# How mutations shaped a minibinder against a YcfA-like protein

Target, a YcfA-like protein from Chloroflexota (possibly one domain of it): MATHDKLIAKWRNNPRDVRFEEIDRVLLRVGFTKRQRGTSHAVYTKDAYRLTIPFRQPHILPVYVRQVLQVLDELQELRDEE

Starting binder, 83 residues: HELTEEEKLFEAQDRALEEYLDGIFAIAAEILERIQDAIDEEARRNGLSPAEYKRKMRIVLLILIILQNIIDYIIEAAKRAHQ

The predicted pose of the binder on its target:
Amino acid sequence: MATHDKLIAKWRNNPRDVRFEEIDRVLLRVGFTKRQRGTSHAVYTKDAYRLTIPFRQPHILPVYVRQVLQVLDELQELRDEE
Amino acid sequence: HELTEEEKLFEAQDRALEEYLDGIFAIAAEILERIQDAIDEEARRNGLSPAEYKRKMRIVLLILIILQNIIDYIIEAAKRAHQ
Repeated sequence: MATHDKLIAKWRNNPRDVRFEEIDRVLLRVGFTKRQRGTSHAVYTKDAYRLTIPFRQPHILPVYVRQVLQVLDELQELRDEE
Repeated sequence: HELTEEEKLFEAQDRALEEYLDGIFAIAAEILERIQDAIDEEARRNGLSPAEYKRKMRIVLLILIILQNIIDYIIEAAKRAHQ
């Protein structure tokens, strides 16, 4: 099983303990293209999806984690349908 | 030369606008996170069906997405006006 599935499960169980680096790694692996917006945000695009994630230490805010999870779920649903 | 100095001014204005909007958005995102915390508390205290919980959480995430898109649009529009 890929390490990304374990990270995603961790995020669902505790979205308050998610580092930006974890989000970045998973989004790039699933095929998002990354660009920087200023010094404080990364913008990820794939197909019709766009995620703007502010850099924050030590963890990103849970609202952004939940947003990422929703998009990943939608992408998985699209793959399952075709 | 004049276009170069003008371009430096526009870049500073674009950075200032972006920082200002990002600051406002950070406040909105914290408010939306507190709303999600309230939804979790309601589910814990009063119970929510899985469908009701999912719907409430999805509405919050939709608001976040719309706000992010509006801010990105404003920033990009300002940059185009300075071309």

The target site combined a strand surface carrying R35, R37, H41, R50 and T52 with a helix carrying P62, V63, Y64, R66, Q67 and Q70, plus loop residues such as R16 and L61. It was rich in arginine, with some nonpolar surface on the helix. The binder lay across it using its own helices 1 and 2.

All structures here were computed, and the effects on binding are predictions that have not been tested at the bench. Each step is compared with the parent, meaning the best design up to that point.

## 1. A26D

A26D was predicted to strengthen binding. The alanine, on binder helix 1, had no steady contact with the target, whereas the aspartate hydrogen-bonded to target H41. A short polar side chain probably took up a partner that a methyl group could not use. Binder E33 also gained packing and a backbone hydrogen bond at target V63, while binder L64 lost its contact there. This variant became the parent.

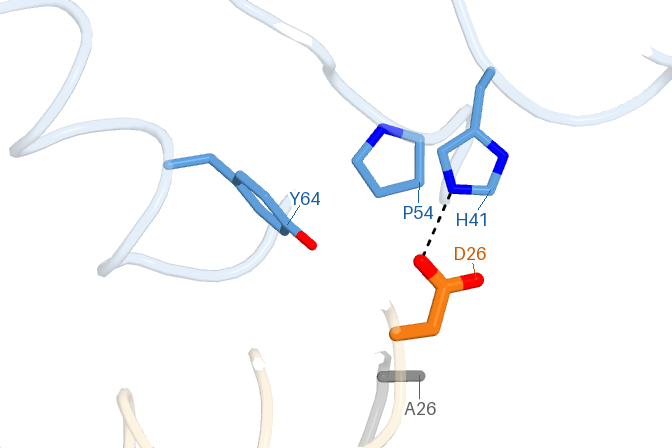
A26D with target H41, P54 and Y64; close-ups show the old side chain in gray, the new one in orange and target residues in blue. These views use one predicted model apiece and draw its polar contacts as dashes; the text follows the consensus of the predictions, so the two can differ.

## 2. L64T

L64T gave a predicted loss. On binder helix 2, the leucine had rested against target Y64 and Q67, but threonine only grazed target V63 and Q67. Being shorter and more polar, it probably left this part of the interface underfilled. The parent kept its leucine.

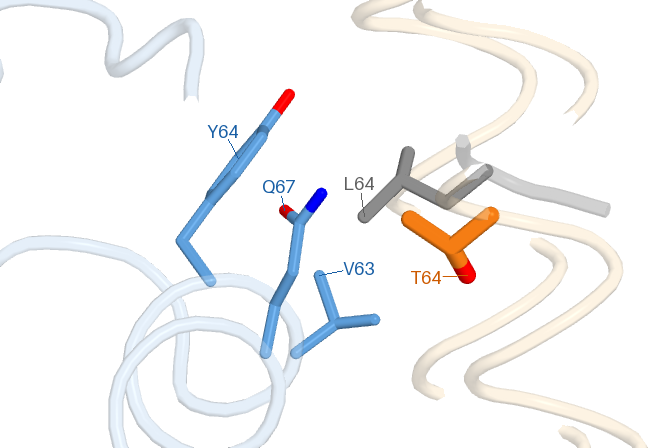
L64T beside target V63, Y64 and Q67.

## 3. L64Y

L64Y was predicted to weaken binding. The tyrosine kept contact with target Q67, exchanged target Y64 for L51, and hydrogen-bonded to the backbone of target T52. Despite some new contacts elsewhere, binder E33 and Q36 lost their hydrogen bonds to target V63 and R66, respectively. The larger ring may have disturbed the fit against the target helix, and it was not kept.

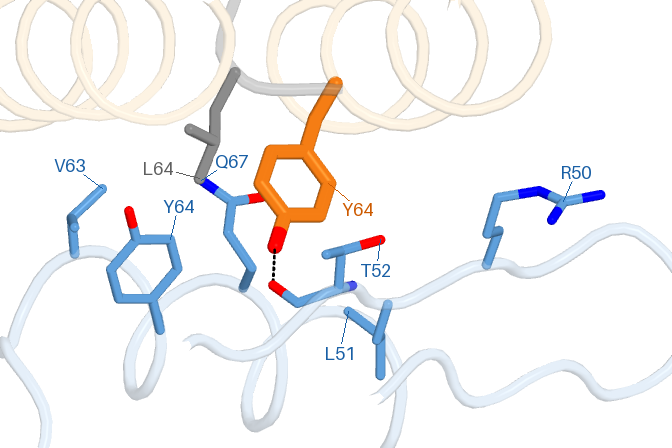
L64Y among target R50, L51, T52, V63, Y64 and Q67.

## 4. A29M

A29M brought a large predicted loss. The alanine on binder helix 1 had sat against target Y64. With methionine, the binder could not be placed reliably, so there were no new contacts to interpret. A likely explanation is that the helix approached the tyrosine too closely to accommodate a long side chain. Alanine stayed.

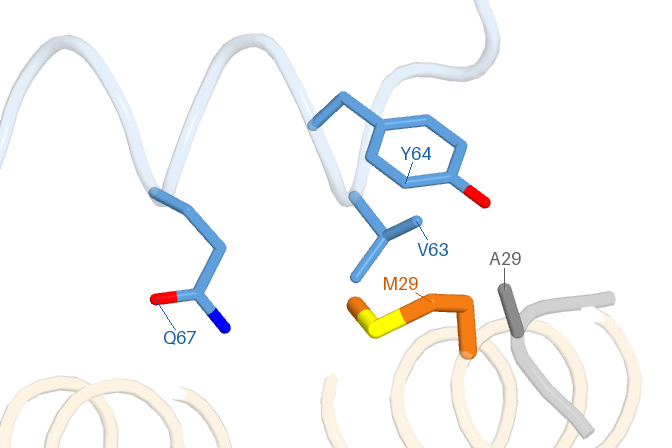
A29M with target V63, Y64 and Q67.

## 5. E33M/D37N

Together, E33M/D37N were predicted to weaken binding. Both acids on binder helix 1 had formed salt bridges with target R16, and E33 had also contacted target P62 and hydrogen-bonded to the V63 backbone. Methionine offered only packing, against target L61 and V63, while asparagine hardly reached R16. The missing polar contacts may explain the loss, though neither mutation can be blamed alone. The pair was dropped.

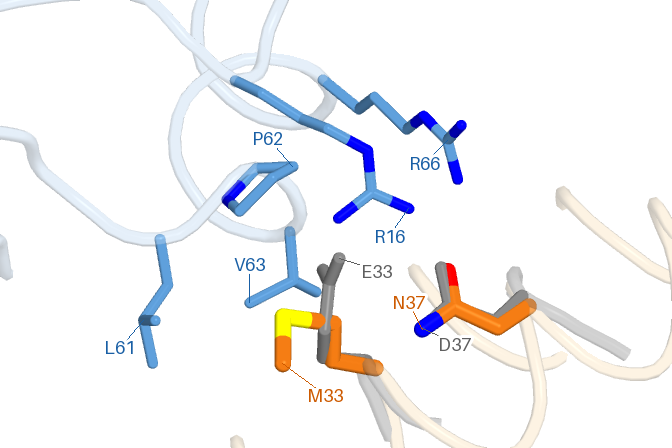
E33M/D37N near target R16, L61, P62, V63 and R66.

## 6. Q36R

Q36R was predicted to weaken binding sharply. The glutamine on binder helix 1 had hydrogen-bonded to target R66, and the arginine variant yielded no trustworthy model of the complex. A longer, positively charged side chain facing R66 plausibly caused repulsion or crowding. The parent was unchanged.

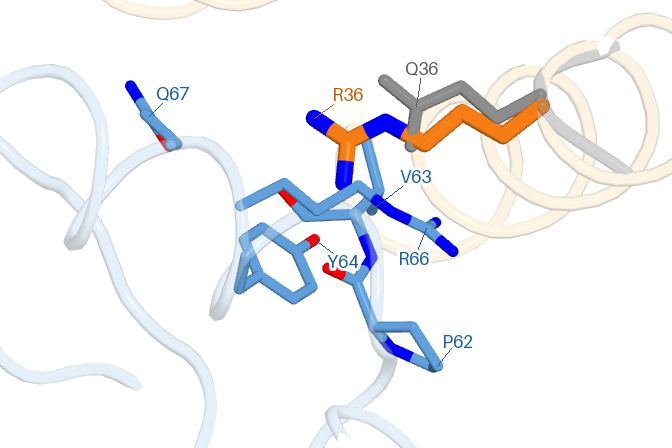
Q36R, with the variant laid onto the parent's pose, near target P62, V63, Y64, R66 and Q67.

## 7. D22Y

The result for D22Y was a predicted loss. This aspartate on binder helix 1 had formed a salt bridge with target R37 and leaned on H41. Tyrosine lay against target R37, H41 and T52 but could not pair charges. Although binder E76 picked up a salt bridge to R37, the extra contacts apparently did not make up for the missing acid. D22 was retained.

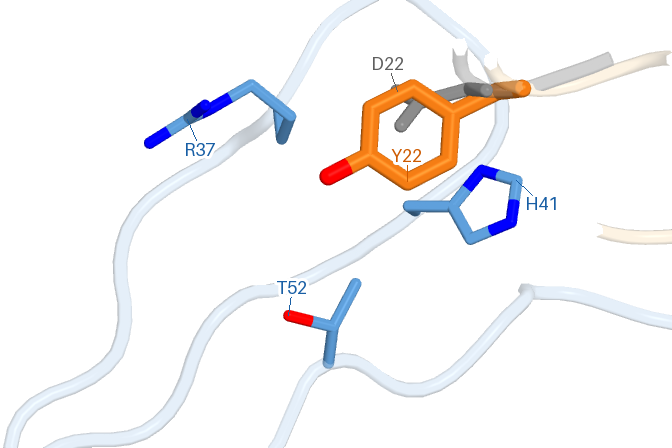
D22Y alongside target R37, H41 and T52.

## 8. E30D

E30D was predicted to weaken binding. At this position on binder helix 1, glutamate and aspartate each just brushed target L61, and the charge was the same. Binder L64 even regained contact with target V63. The contacts do not explain the loss, and the mutation was not carried forward.

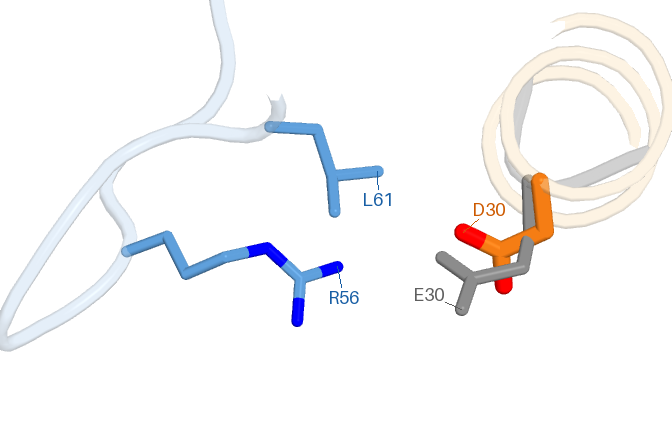
E30D with target R56 and L61.

## 9. D72S

D72S produced a predicted loss. From binder helix 2, the aspartate had formed salt bridges with target R37 and R50, whereas serine only hydrogen-bonded to R50. A neutral hydroxyl was probably a poor substitute for a carboxylate among the arginines of the target's strands. The aspartate stayed.

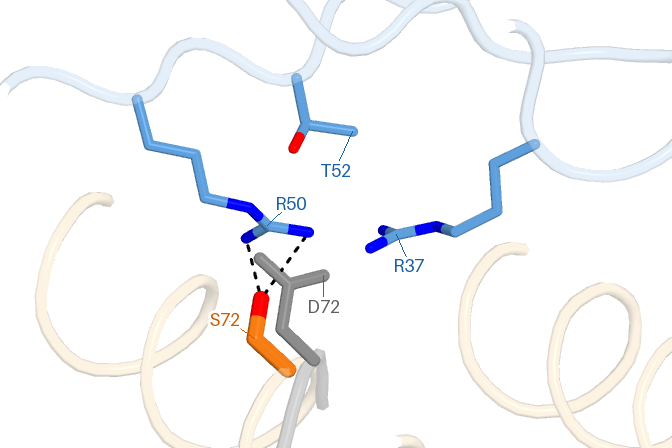
D72S facing target R37, R50 and T52.

## 10. E30A

With E30A, binding was predicted to weaken. The glutamate's marginal contact with target L61 disappeared, and binder Q68 lost a hydrogen bond to target Q67. Together with step 8, this suggested that glutamate mattered more than its direct contacts implied, for reasons that remained unclear. The parent kept E30.

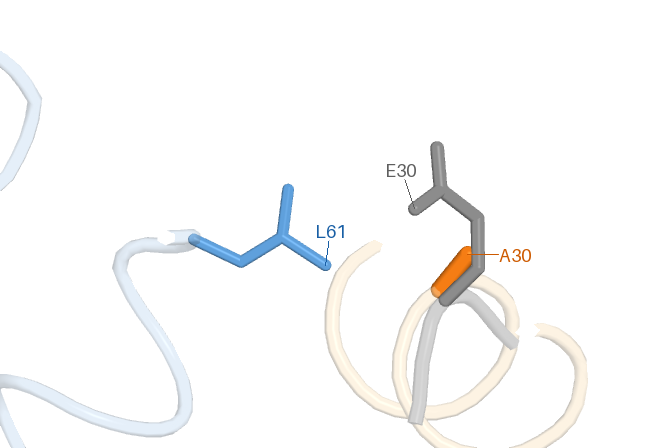
E30A next to target L61.

## 11. E30K/E33R

E30K/E33R led to a large predicted loss. Binder E30 had been near target L61, and E33 had engaged target R16, P62 and V63. After these charge reversals, no dependable binding arrangement emerged. Repulsion from the arginine-rich site is a reasonable guess, but the effects of the mutations could not be separated. Neither was kept.

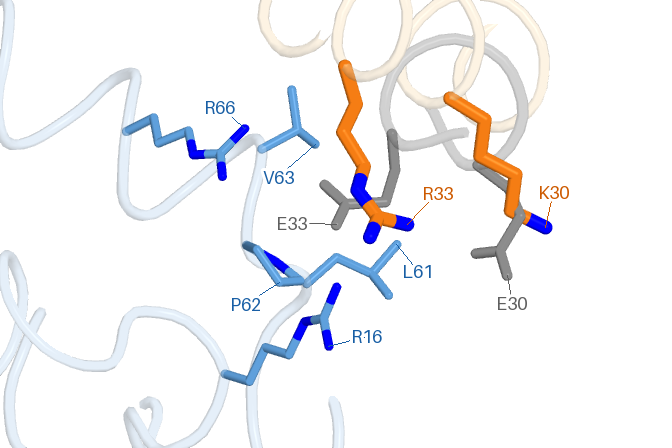
E30K/E33R with target R16, L61, P62, V63 and R66.

## 12. I65S

I65S was predicted to strengthen binding by a large margin. On binder helix 2, both isoleucine and serine made only glancing contact with target Q67, so the contacts do not account for the gain. A small polar side chain may simply have been easier to accommodate beside that glutamine. The variant became the parent, carrying A26D/I65S.

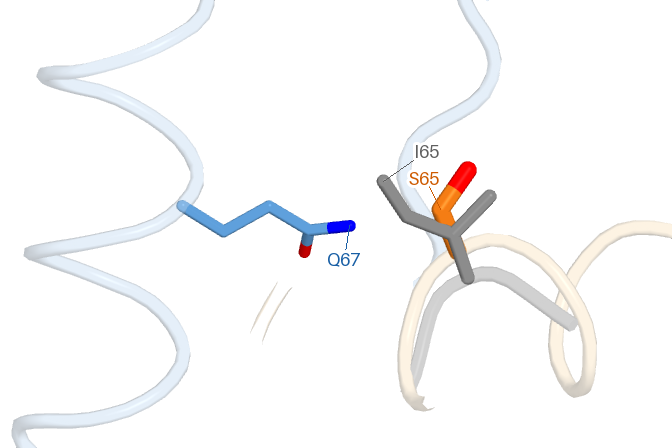
I65S beside target Q67.

## 13. D22S/L61Q

D22S/L61Q was predicted to weaken binding greatly. At binder position 22, the salt bridge to target R37 became a hydrogen bond, and packing against H41 vanished. On binder helix 2, L61 had lain across target R66, Q67 and Q70; glutamine hydrogen-bonded to the target backbone at V63 and Q67 but lost Q70. Reduced charge pairing, poorer nonpolar packing or both could have been responsible. The parent stood.

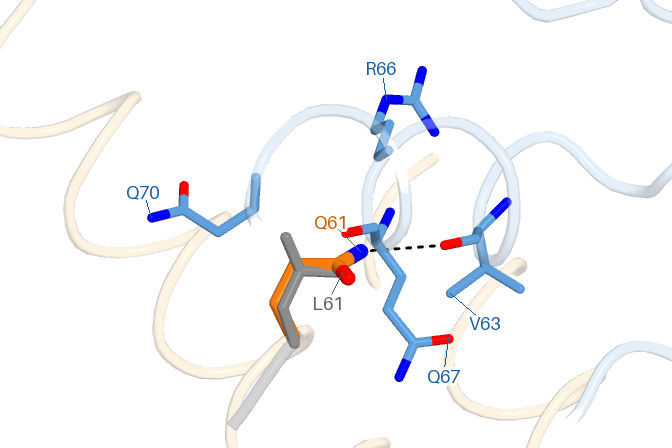
L61Q with target V63, R66, Q67 and Q70.

## 14. E33Q

E33Q gave a predicted gain. In this parent, binder E33 had formed salt bridges with target R16 and R66. Glutamine gave those up but preserved the packing against target P62 and V63 and the hydrogen bond to the V63 backbone. Binder L64 also regained contact with V63.

Shape and hydrogen bonding therefore seemed more important here than negative charge, consistent with step 5, where methionine could not make that backbone bond. E33Q joined the parent.

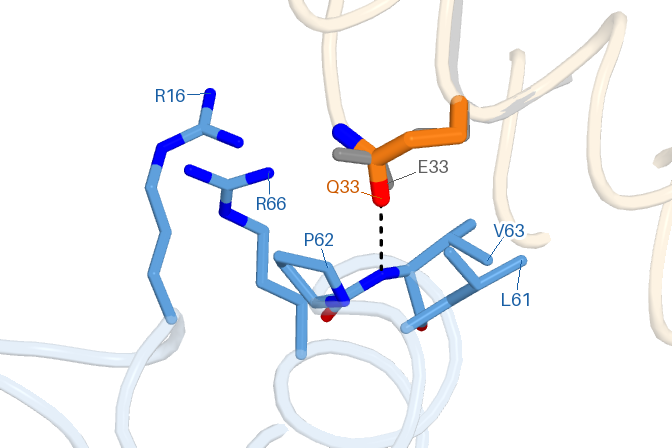
E33Q among target R16, L61, P62, V63 and R66.

## 15. D26Q

D26Q was predicted to weaken binding. The aspartate's hydrogen bond to target H41 was lost, and glutamine found no stable partner. Binder D22 gained hydrogen bonds to target S40 and H41, while binder D72 lost a salt bridge to target R35. Since aspartate outperformed both alanine and glutamine, its reach, its charge or both probably suited this spot. D26 stayed.

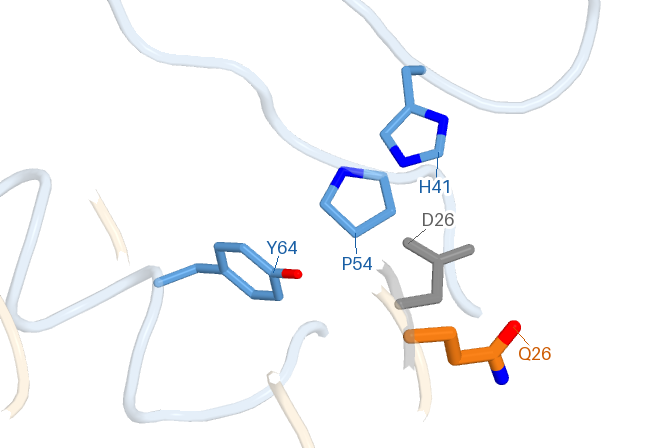
D26Q near target H41, P54 and Y64.

## 16. F10N

F10N left predicted binding essentially unchanged. Neither side chain, early in binder helix 1, made lasting contact with the target, which probably explains why such a large change in chemistry mattered so little. The parent retained phenylalanine.

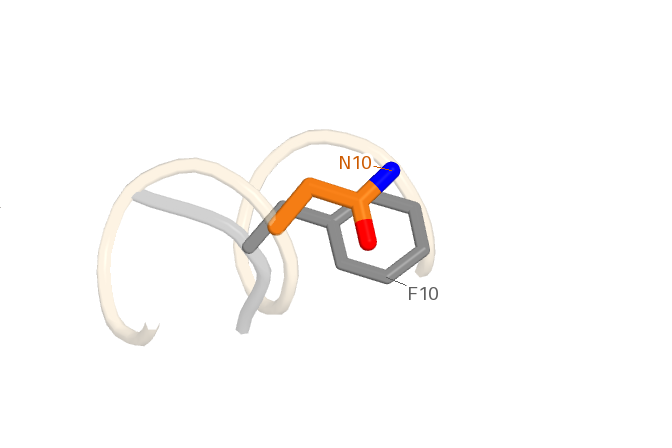
F10N, with no target residue close enough to be drawn.

## 17. F25L/D40E

F25L/D40E was predicted to strengthen binding. On binder helix 1, F25 had contacted target Y64, whereas leucine settled against target T52. Binder D40 had paired with target R66, and the longer glutamate reached R16 as well. Elsewhere, binder E30 and M57 gained packing against target L61 and R66, respectively, while binder Q68 lost its packing on T52.

Broader charge pairing and a better fit at position 25 are both plausible causes, but neither mutation was tried alone. Both were carried forward.

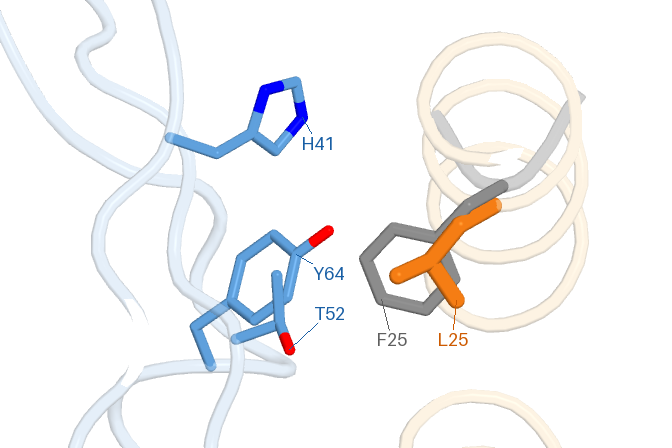
F25L with target H41, T52 and Y64.

## 18. I75D

I75D made no appreciable difference to predicted binding. Like the isoleucine on binder helix 2, the aspartate rested against target R37 without forming a salt bridge. New contacts from binder E18 and E19 to target G38 and T39 brought no net benefit. Merely placing an acid near an arginine was apparently not enough, and the parent kept I75.

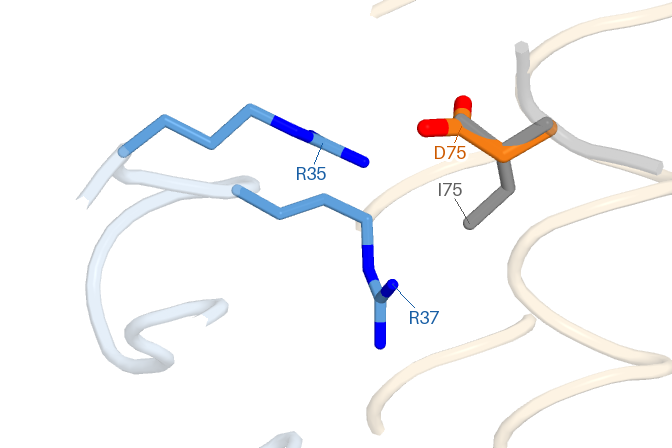
I75D beside target R35 and R37.

## The best design and what the target wants

The best design came from step 17. It carried F25L/A26D/E33Q/D40E/I65S and showed a large predicted gain over the start, with a confidently modeled interface.

Final sequence: HELTEEEKLFEAQDRALEEYLDGILDIAAEILQRIQDAIEEEARRNGLSPAEYKRKMRIVLLILSILQNIIDYIIEAAKRAHQ

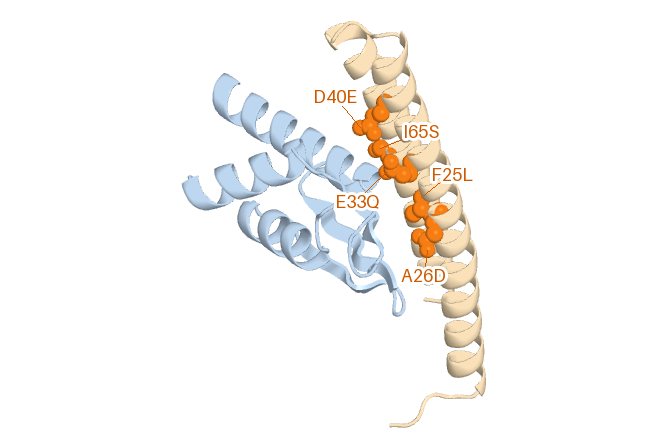
The final complex, with the target in pale blue, the binder in pale orange and side chains that differ from the start as orange spheres.

The predictions favor acids placed where they can reach specific partners: binder D22 for target R37, D72 for target R35, R37 and R50, and the short D26 for target H41. Binder D37, E40 and E76 added salt bridges to the target's arginines, although their individual contributions were not isolated.

Against the target helix, the predictions favor a close fit and neutral hydrogen bonding. On the binder, that means a small alanine at 29, leucine at 64 and probably at 61, and glutamines at 33 and 36 for the target's V63 backbone and R66. Leucine at 25, against target T52, was favored in combination with E40. Serine at 65 and glutamate at 30 were also preferred, without a clear explanation in the contacts.

The binder changes to avoid are added bulk at 29, a small polar or large aromatic residue at 64, loss of the acids at 22, 26 or 72, and positive charge facing target R16 and R66.